A binder for this site on the ubiquitin-like domain-containing protein had to deal with grease and negative charge side by side. An exposed strand edge offered backbone hydrogen bonds, and between it and a helix lay aliphatic side chains bordered by aspartates and glutamates, which are costly to bury without polar partners. All structures and binding effects described here were predicted by computation, and none was measured.

Target sequence: MADYNETSVINVIIRLMPGGDELDVELPLYSTGKEIIEELLNSDLVPRNDPQGNPYTYKLVSKDSGMEIVPEKSLHSLGVKAGNTLLMMPELVAGA

Starting minibinder, 64 residues: SVYMRIRPKKGNVSLRQERFPDGYRVRISDGENEVDEFERGREEVYRNPRVRRLMRKLQRLLFR

Co-folded model of the target and the binder:
Amino acid sequence: MADYNETSVINVIIRLMPGGDELDVELPLYSTGKEIIEELLNSDLVPRNDPQGNPYTYKLVSKDSGMEIVPEKSLHSLGVKAGNTLLMMPELVAGA
Amino acid sequence: SVYMRIRPKKGNVSLRQERFPDGYRVRISDGENEVDEFERGREEVYRNPRVRRLMRKLQRLLFR
Repeated sequence: MADYNETSVINVIIRLMPGGDELDVELPLYSTGKEIIEELLNSDLVPRNDPQGNPYTYKLVSKDSGMEIVPEKSLHSLGVKAGNTLLMMPELVAGA
Repeated sequence: SVYMRIRPKKGNVSLRQERFPDGYRVRISDGENEVDEFERGREEVYRNPRVRRLMRKLQRLLFR
């Protein structure tokens, strides 16, 4: 198998919701939704918790396709292209 | 290893973060100042005052 270093970086736009600020982000093409969210949280650019101390749940949604970048699939497998915009959306934890 | 390079559309700040088996590296530049730190963990890196200073500048670009 020759899948040794063909992983490329891809530049996407991540739009932080609801404020709408945009980030130009370079990351590995085979990054999964989970990895992307975790690294954004690790960068301290988005809050981890609401004011009550409950963790936010975040998801990524492609603006271009309307499809969720599910935690277990890569940008490559979901067909994300360079220049696509991914919406970084906080969710309230309902039913707590 | 997992890495990410982040540039807000506004301003002239870039952040690159990367995890290694033995540590975590953060590089931040605003065109005039730059910081490149490597520590055993993410918390140690982000506790560094020079890192925190430039991170606050990046955060201000996002939360104006």

The binder's first strand paired with the target's edge at Glu22, Asp24 and Glu26. Binder Met4 and Ile6 faced the aliphatic patch, while Met55, Leu58 and Leu62 of the binder's second helix gathered around target Leu45. Each mutant was made from, and compared with, the parent sequence, meaning the best design up to that point.

With R7K and L58P, computed binding went down sharply. Binder Arg7 had made a backbone hydrogen bond to target Asp24, and binder Leu58 had rested on target Leu45, but the mutant could not be placed reliably. Lysine can make the same backbone bond, whereas proline disrupts helices, so L58P was the likelier cause.

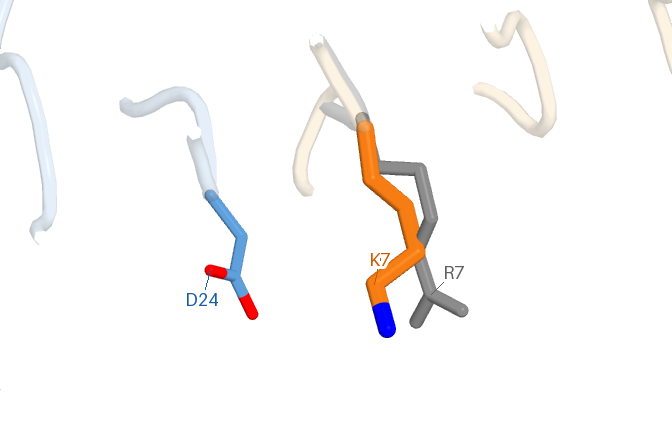
Binder mutation R7K beside target Asp24, with the old side chain gray, the new one orange and the target blue. Only one of the repeated predictions is pictured each time, with dashes for its possible hydrogen bonds; some don't hold up in repeat predictions, and the text doesn't count them.

The Y3H, K10L mutant was far inferior by the score, and its binding mode was uncertain. It shrank the binder ring lying against target Pro28 and removed the loop charge paired with target Asp21. Either loss could have mattered.

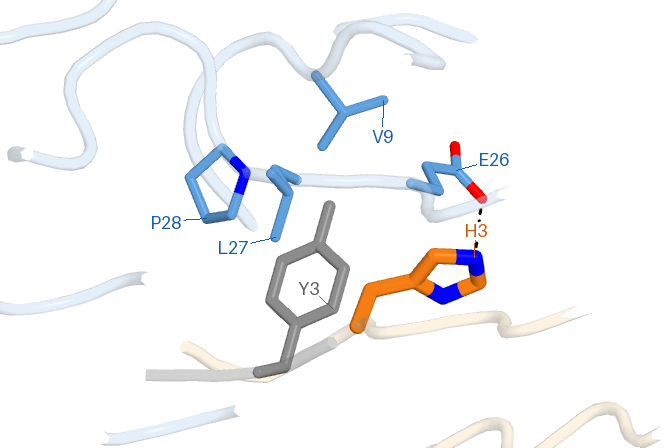
Binder mutation Y3H near target Val9, Glu26 and Pro28.

M4F with L61R lowered computed binding greatly, leaving no trustworthy complex. Binder Met4 had fitted among target Val25, Ile36, Glu39 and Leu40, a space that may suit a flexible, nonpolar chain better than a rigid ring. Binder Leu61 had only grazed target Asp21, though its replacement could have affected the second helix.

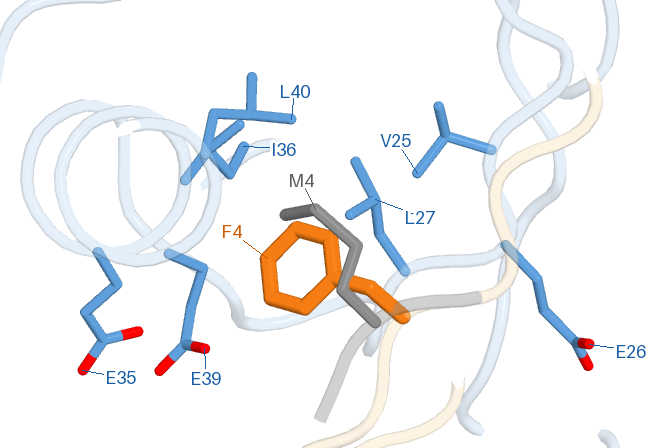
Binder mutation M4F among target Val25, Ile36, Glu39 and Leu40.

R7W and Q59M gave a mutant that was inferior by the score. Binder Trp7 kept the backbone bond and added contacts with target Asp24 and Glu26. In the second helix, binder Met59 lay against target Asp44 and Leu45 but lacked glutamine's hydrogen bond to the Asp44 backbone. Binder Pro8, Lys10 and Tyr46 also lost contacts, suggesting that the local gains cost some of the wider fit.

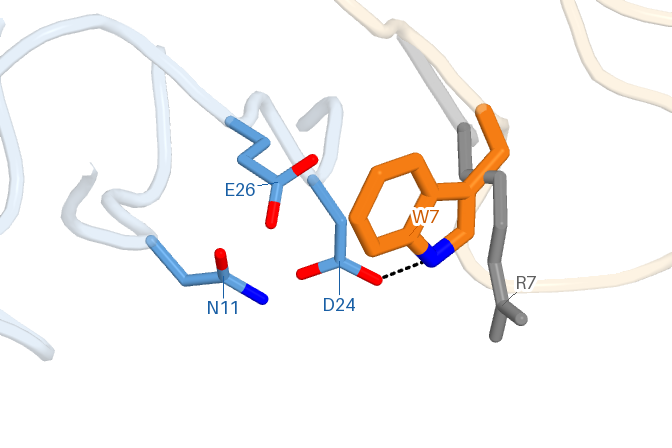
Binder mutation R7W beside target Asp24 and Glu26.

With K9R and Q17I, computed binding went up, and this mutant became the parent sequence. In the loop after the first strand, binder Arg9 kept the backbone bond to target Glu22 and formed salt bridges with both Glu22 and Asp24, as a broad guanidinium group can. On the second strand, binder Ile17 replaced hydrogen bonds to target Glu39 with packing. Binder Lys10 lost its bridge to target Asp21. The new charge pairs plausibly helped, but neither mutation was tested alone.

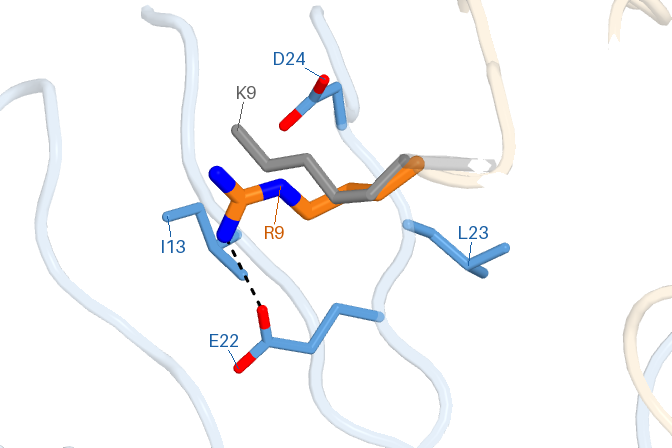
Binder mutation K9R near target Ile13, Glu22 and Asp24.

M4Y plus Q59K was inferior to the new parent sequence by the score. Binder Tyr4 touched target Pro28 and Glu39, giving up methionine's contacts with Val25, Leu27 and Ile36. Binder Lys59 traded a hydrogen bond to the backbone of target Asp44 for a salt bridge with its side chain. Poorer coverage of the aliphatic patch may have outweighed that charge pair.

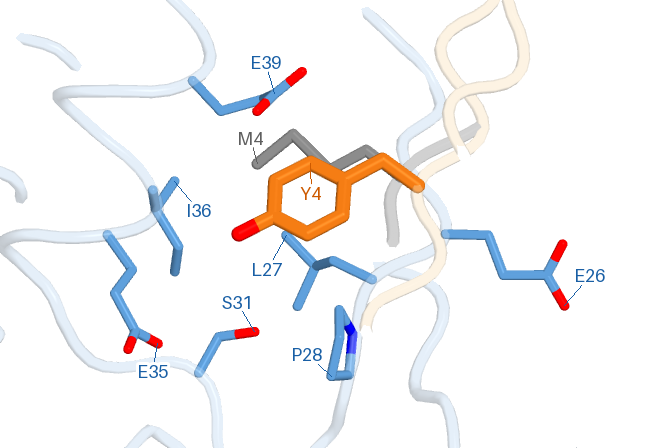
Binder mutation M4Y near target Pro28, Ile36 and Glu39.

Y3I and I17V together brought computed binding down. Binder Tyr3 had spread over target Val9, Glu26 and Pro28 and hydrogen-bonded to Glu26, whereas isoleucine met target Glu39 instead. The shorter binder Val17 made no consistent contact, and binder Met4 slipped off target Ile36. Both smaller side chains apparently lacked the reach of the originals.

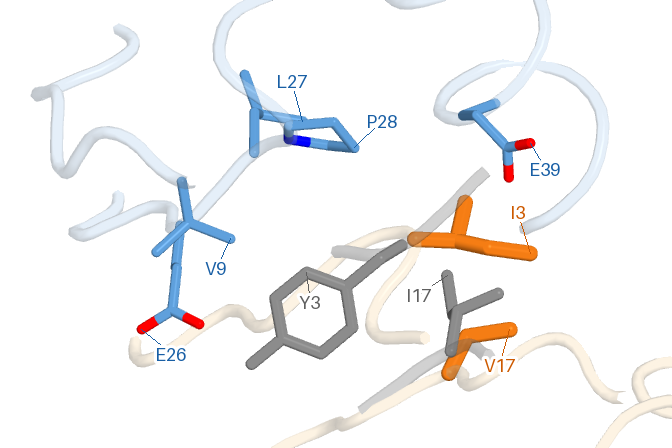
Binder mutations Y3I and I17V with target Val9, Glu26, Pro28 and Glu39.

The mutant carrying M4S and R7Y was greatly inferior by the score and had no dependable placement. Serine was probably too small and polar to replace binder Met4 against target Val25, Leu27 and Ile36. R7Y also removed a positive charge beside target Asp24.

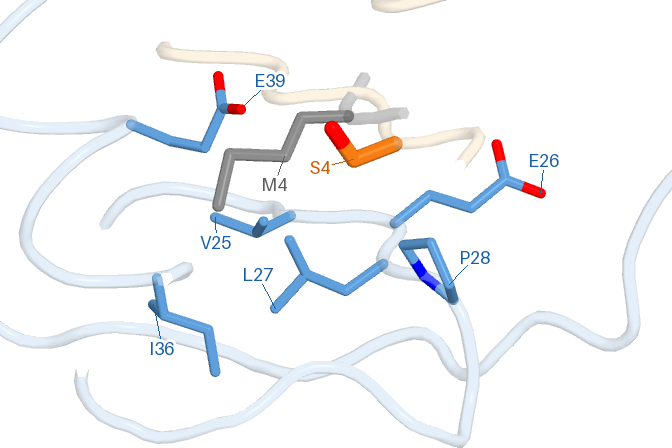
Binder mutation M4S among target Val25, Leu27, Ile36 and Glu39.

R5H with R64K left computed binding about level, and the parent sequence was kept. Binder His5 preserved the backbone bond to target Glu26 while losing arginine's salt bridge and packing, which suggested that strand pairing mattered more there than charge. Neither arginine nor lysine at binder position 64 engaged the target steadily.

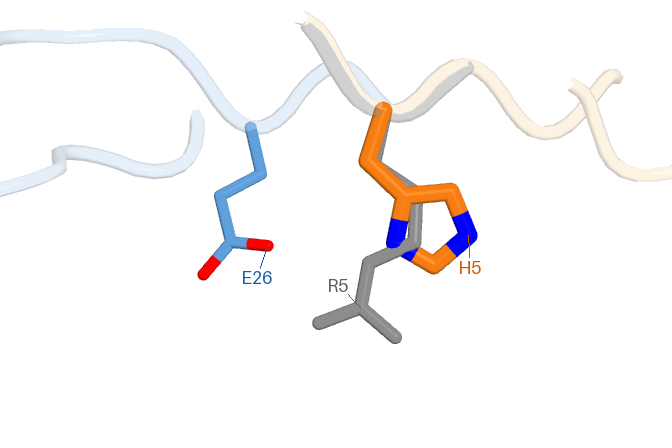
Binder mutation R5H opposite target Glu26.

Computed binding dropped steeply with M4Q and Y46E, and no reliable complex emerged. Glutamine is close to methionine in size but would bring a polar amide into the aliphatic patch. In the first helix, binder Tyr46 had leaned on target Asn42 and Ser43, and glutamate there would add negative charge near an acidic surface.

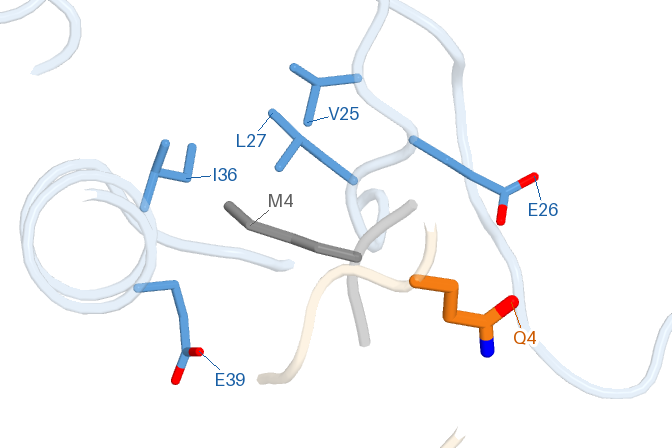
Binder mutation M4Q near target Val25, Leu27, Ile36 and Glu39.

L58P combined with L62I was far inferior by the score, with the binding geometry unresolved. Both binder leucines had touched target Leu45, and the one at position 62 also reached target Leu16 and Leu23. A second large loss involving Pro58 in the binder fitted the idea of a broken helix, although β-branched isoleucine may also have packed poorly.

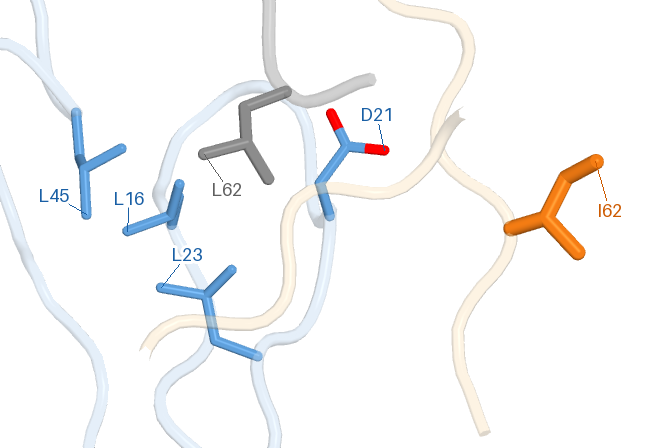
Binder mutation L62I, laid onto the parent sequence's pose, near target Leu16, Leu23 and Leu45.

R7L and L62R sent computed binding far down, and the model could not settle the binder's position. Arginine at binder position 62 would put a charge among three target leucines, a likely penalty despite the nearby target Asp21. Leucine at binder position 7 also took a charge away from the acidic strand edge.

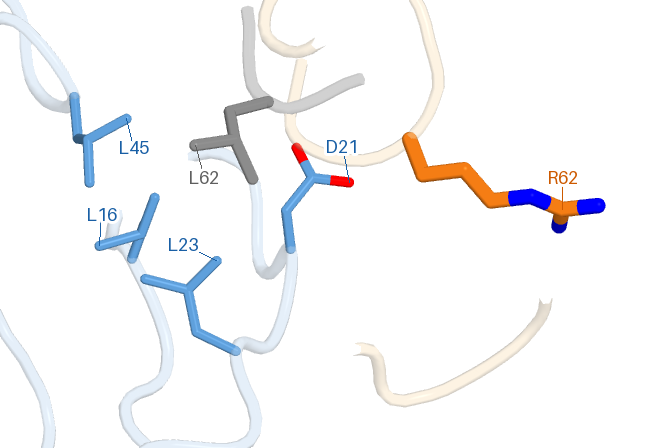
Binder mutation L62R, laid onto the parent sequence's pose, among target Leu16, Asp21, Leu23 and Leu45.

By the score, the R9H, R42L mutant was much inferior. Binder Arg9 had bridged target Glu22 and Asp24, while binder Arg42, in the first helix, had paired with target Glu39 and touched Asn42. Losing charge pairs in both places may have been too costly, but there was no credible complex in which to check.

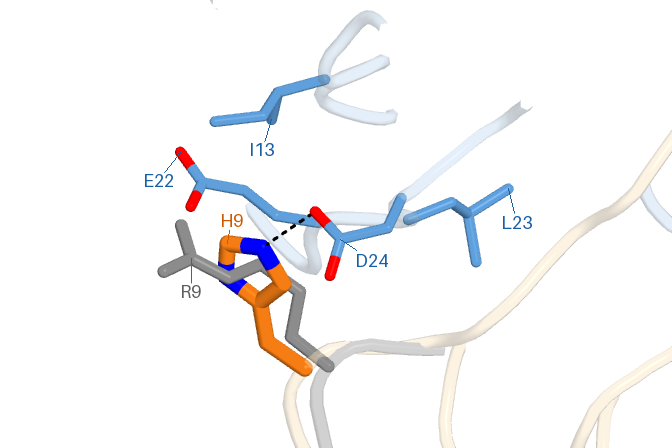
Binder mutation R9H near target Ile13, Glu22 and Asp24.

Y24W with R42K reduced computed binding. Binder Tyr24, on the third strand, had hydrogen-bonded to target Glu39, which was also the partner of binder Arg42. Both replacements only brushed that glutamate, and binder Ile17 lost touch with it too. These conservative mutations seemed to disturb a cluster that depended on side-chain geometry.

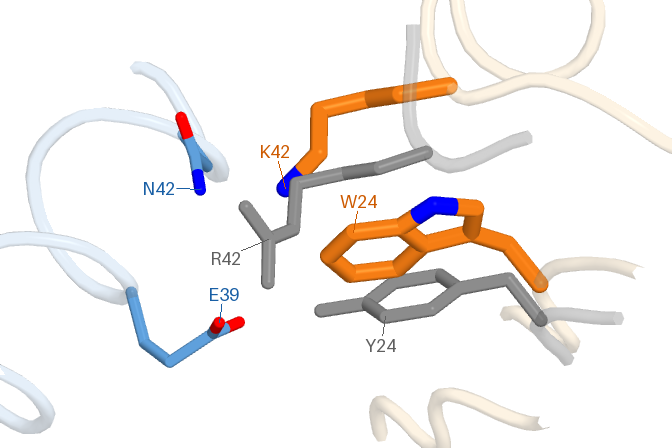
Binder mutations R42K and Y24W beside target Glu39 and Asn42.

The V2F, F63G mutant was superior by the score and became the parent sequence. Binder Phe2, early in the first strand, kept valine's contact with target Glu39 and extended along the helix to Glu35. Binder Gly63 gave up phenylalanine's contacts with target Leu45, Val46 and Pro47, but binder Arg64 now covered those residues and formed a salt bridge and hydrogen bond with target Asp44. Glycine may have freed the tail to settle there, though the gain could have come from either end of the chain.

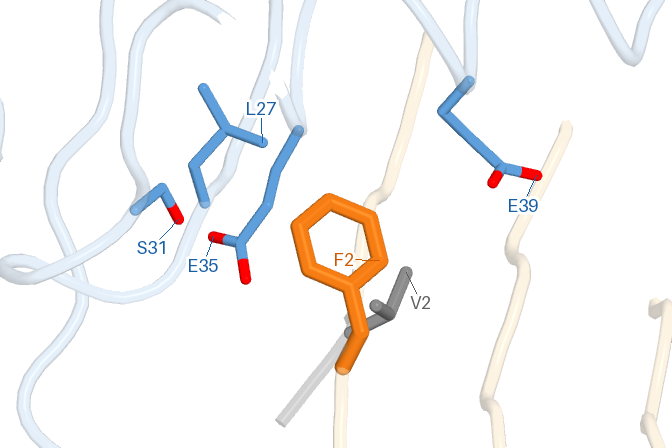
Binder mutation V2F near target Glu35 and Glu39.

P8G and R64Q drove computed binding far down, leaving no convincing arrangement of the two chains. Binder Pro8 had sat on target Leu23 at the end of the paired strand, and glycine would remove both that packing and the ring's rigidity. Binder Gln64 could not reproduce the salt bridge to target Asp44.

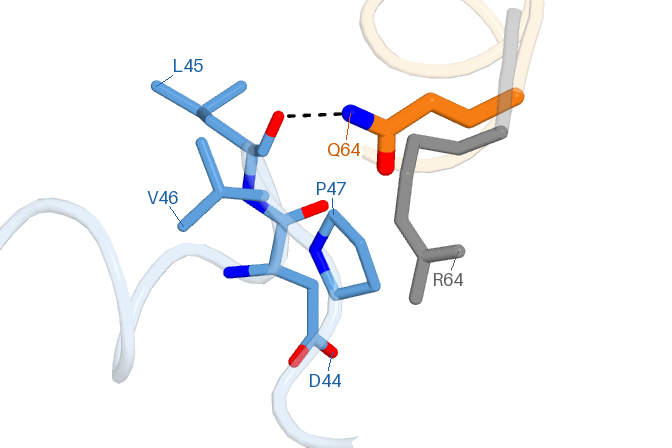
Binder mutation R64Q beside target Asp44, Leu45, Val46 and Pro47.

F2R with R9F was roughly equal by the score and was not carried forward. Binder Arg2 found no lasting partner. Binder Phe9 lost the salt bridges but kept the backbone bond, lying across target Ile13, Glu22, Leu23 and Asp24. That packing, along with new polar contacts from binder Ser1, Arg5 and Gln59, may have offset the losses.

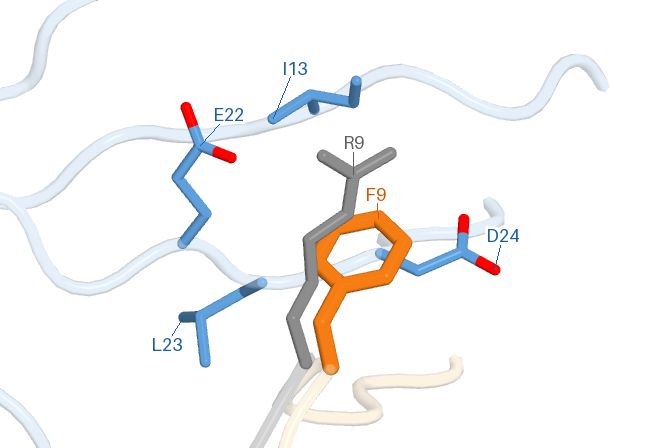
Binder mutation R9F near target Ile13, Glu22, Leu23 and Asp24.

Computed binding fell with F2Y and R64D. Binder Tyr2 added contact with target Pro28 and a hydrogen bond to Ser31, but binder Asp64 disengaged, and binder Tyr3 lost its hydrogen bond to target Glu26. Repulsion between the new carboxylate and target Asp44 was a plausible cause.

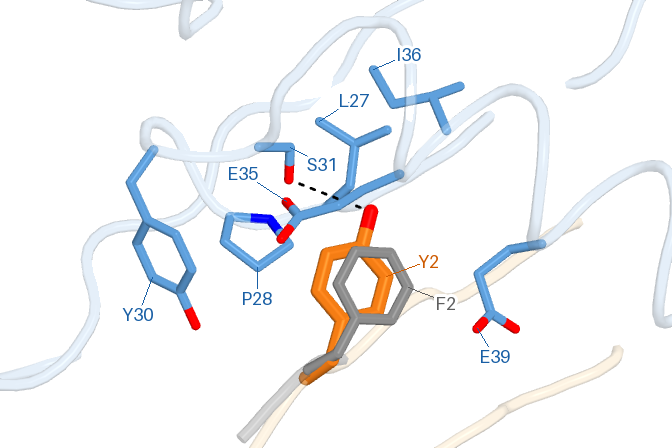
Binder mutation F2Y near target Pro28, Ser31, Glu35 and Glu39.

F2N paired with M4H was inferior by the score. Binder Asn2 held no steady contact, and binder His4 touched only target Glu39, no longer reaching Val25 or Ile36. Reduced nonpolar packing again offered a likely explanation.

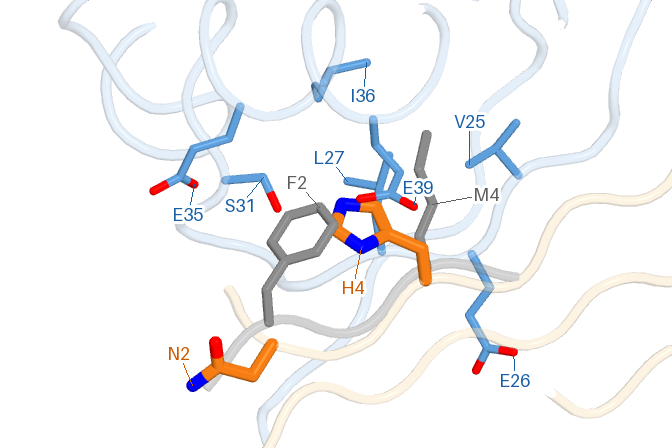
Binder mutations M4H and F2N with target Val25, Glu35, Ile36 and Glu39.

The best design overall carried V2F, K9R, Q17I and F63G. It was far superior to the start by the score, and its interface was predicted with confidence.

Final sequence: SFYMRIRPRKGNVSLRIERFPDGYRVRISDGENEVDEFERGREEVYRNPRVRRLMRKLQRLLGR

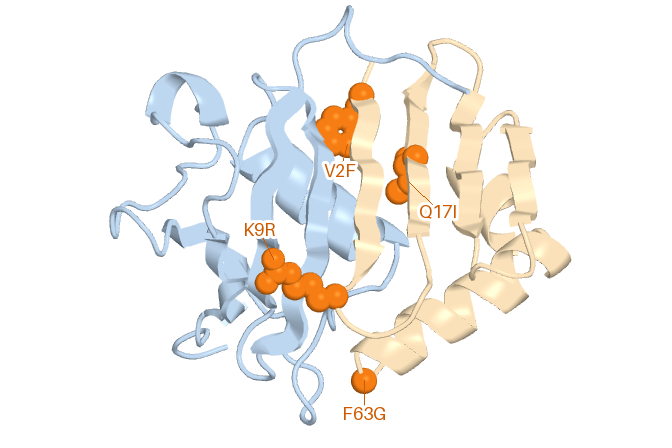
The whole final complex, with the target pale blue, the binder pale orange and the side chains that differ from the start as orange spheres.

The predictions favored a binder that paired a strand with the target's edge, covered the aliphatic patch and met the surrounding acids with arginines. Because mutations came in pairs, preferences at single positions remained inferences. Binder positions 5, 7 and 9 supplied the backbone pairing. Position 5 tolerated histidine, every mutant replacing Arg7 was inferior by the score, and position 9 suited arginine or, in one combination, phenylalanine. The binder's nonpolar core of contacts came from Met4, Ile6, Pro8, Leu58 and Leu62, with no aromatic or polar replacement for Met4 matching it in any mutant.

Around that core, the predictions favored binder Tyr3 over target Pro28, binder Ile17 and Arg42 at target Glu39, and binder Arg64, following Gly63, at target Asp44. Binder Phe2 fitted the target's helix but appeared replaceable. They argued against proline in the second helix, polar or charged groups in the aliphatic patch, and acidic side chains facing this already acidic surface.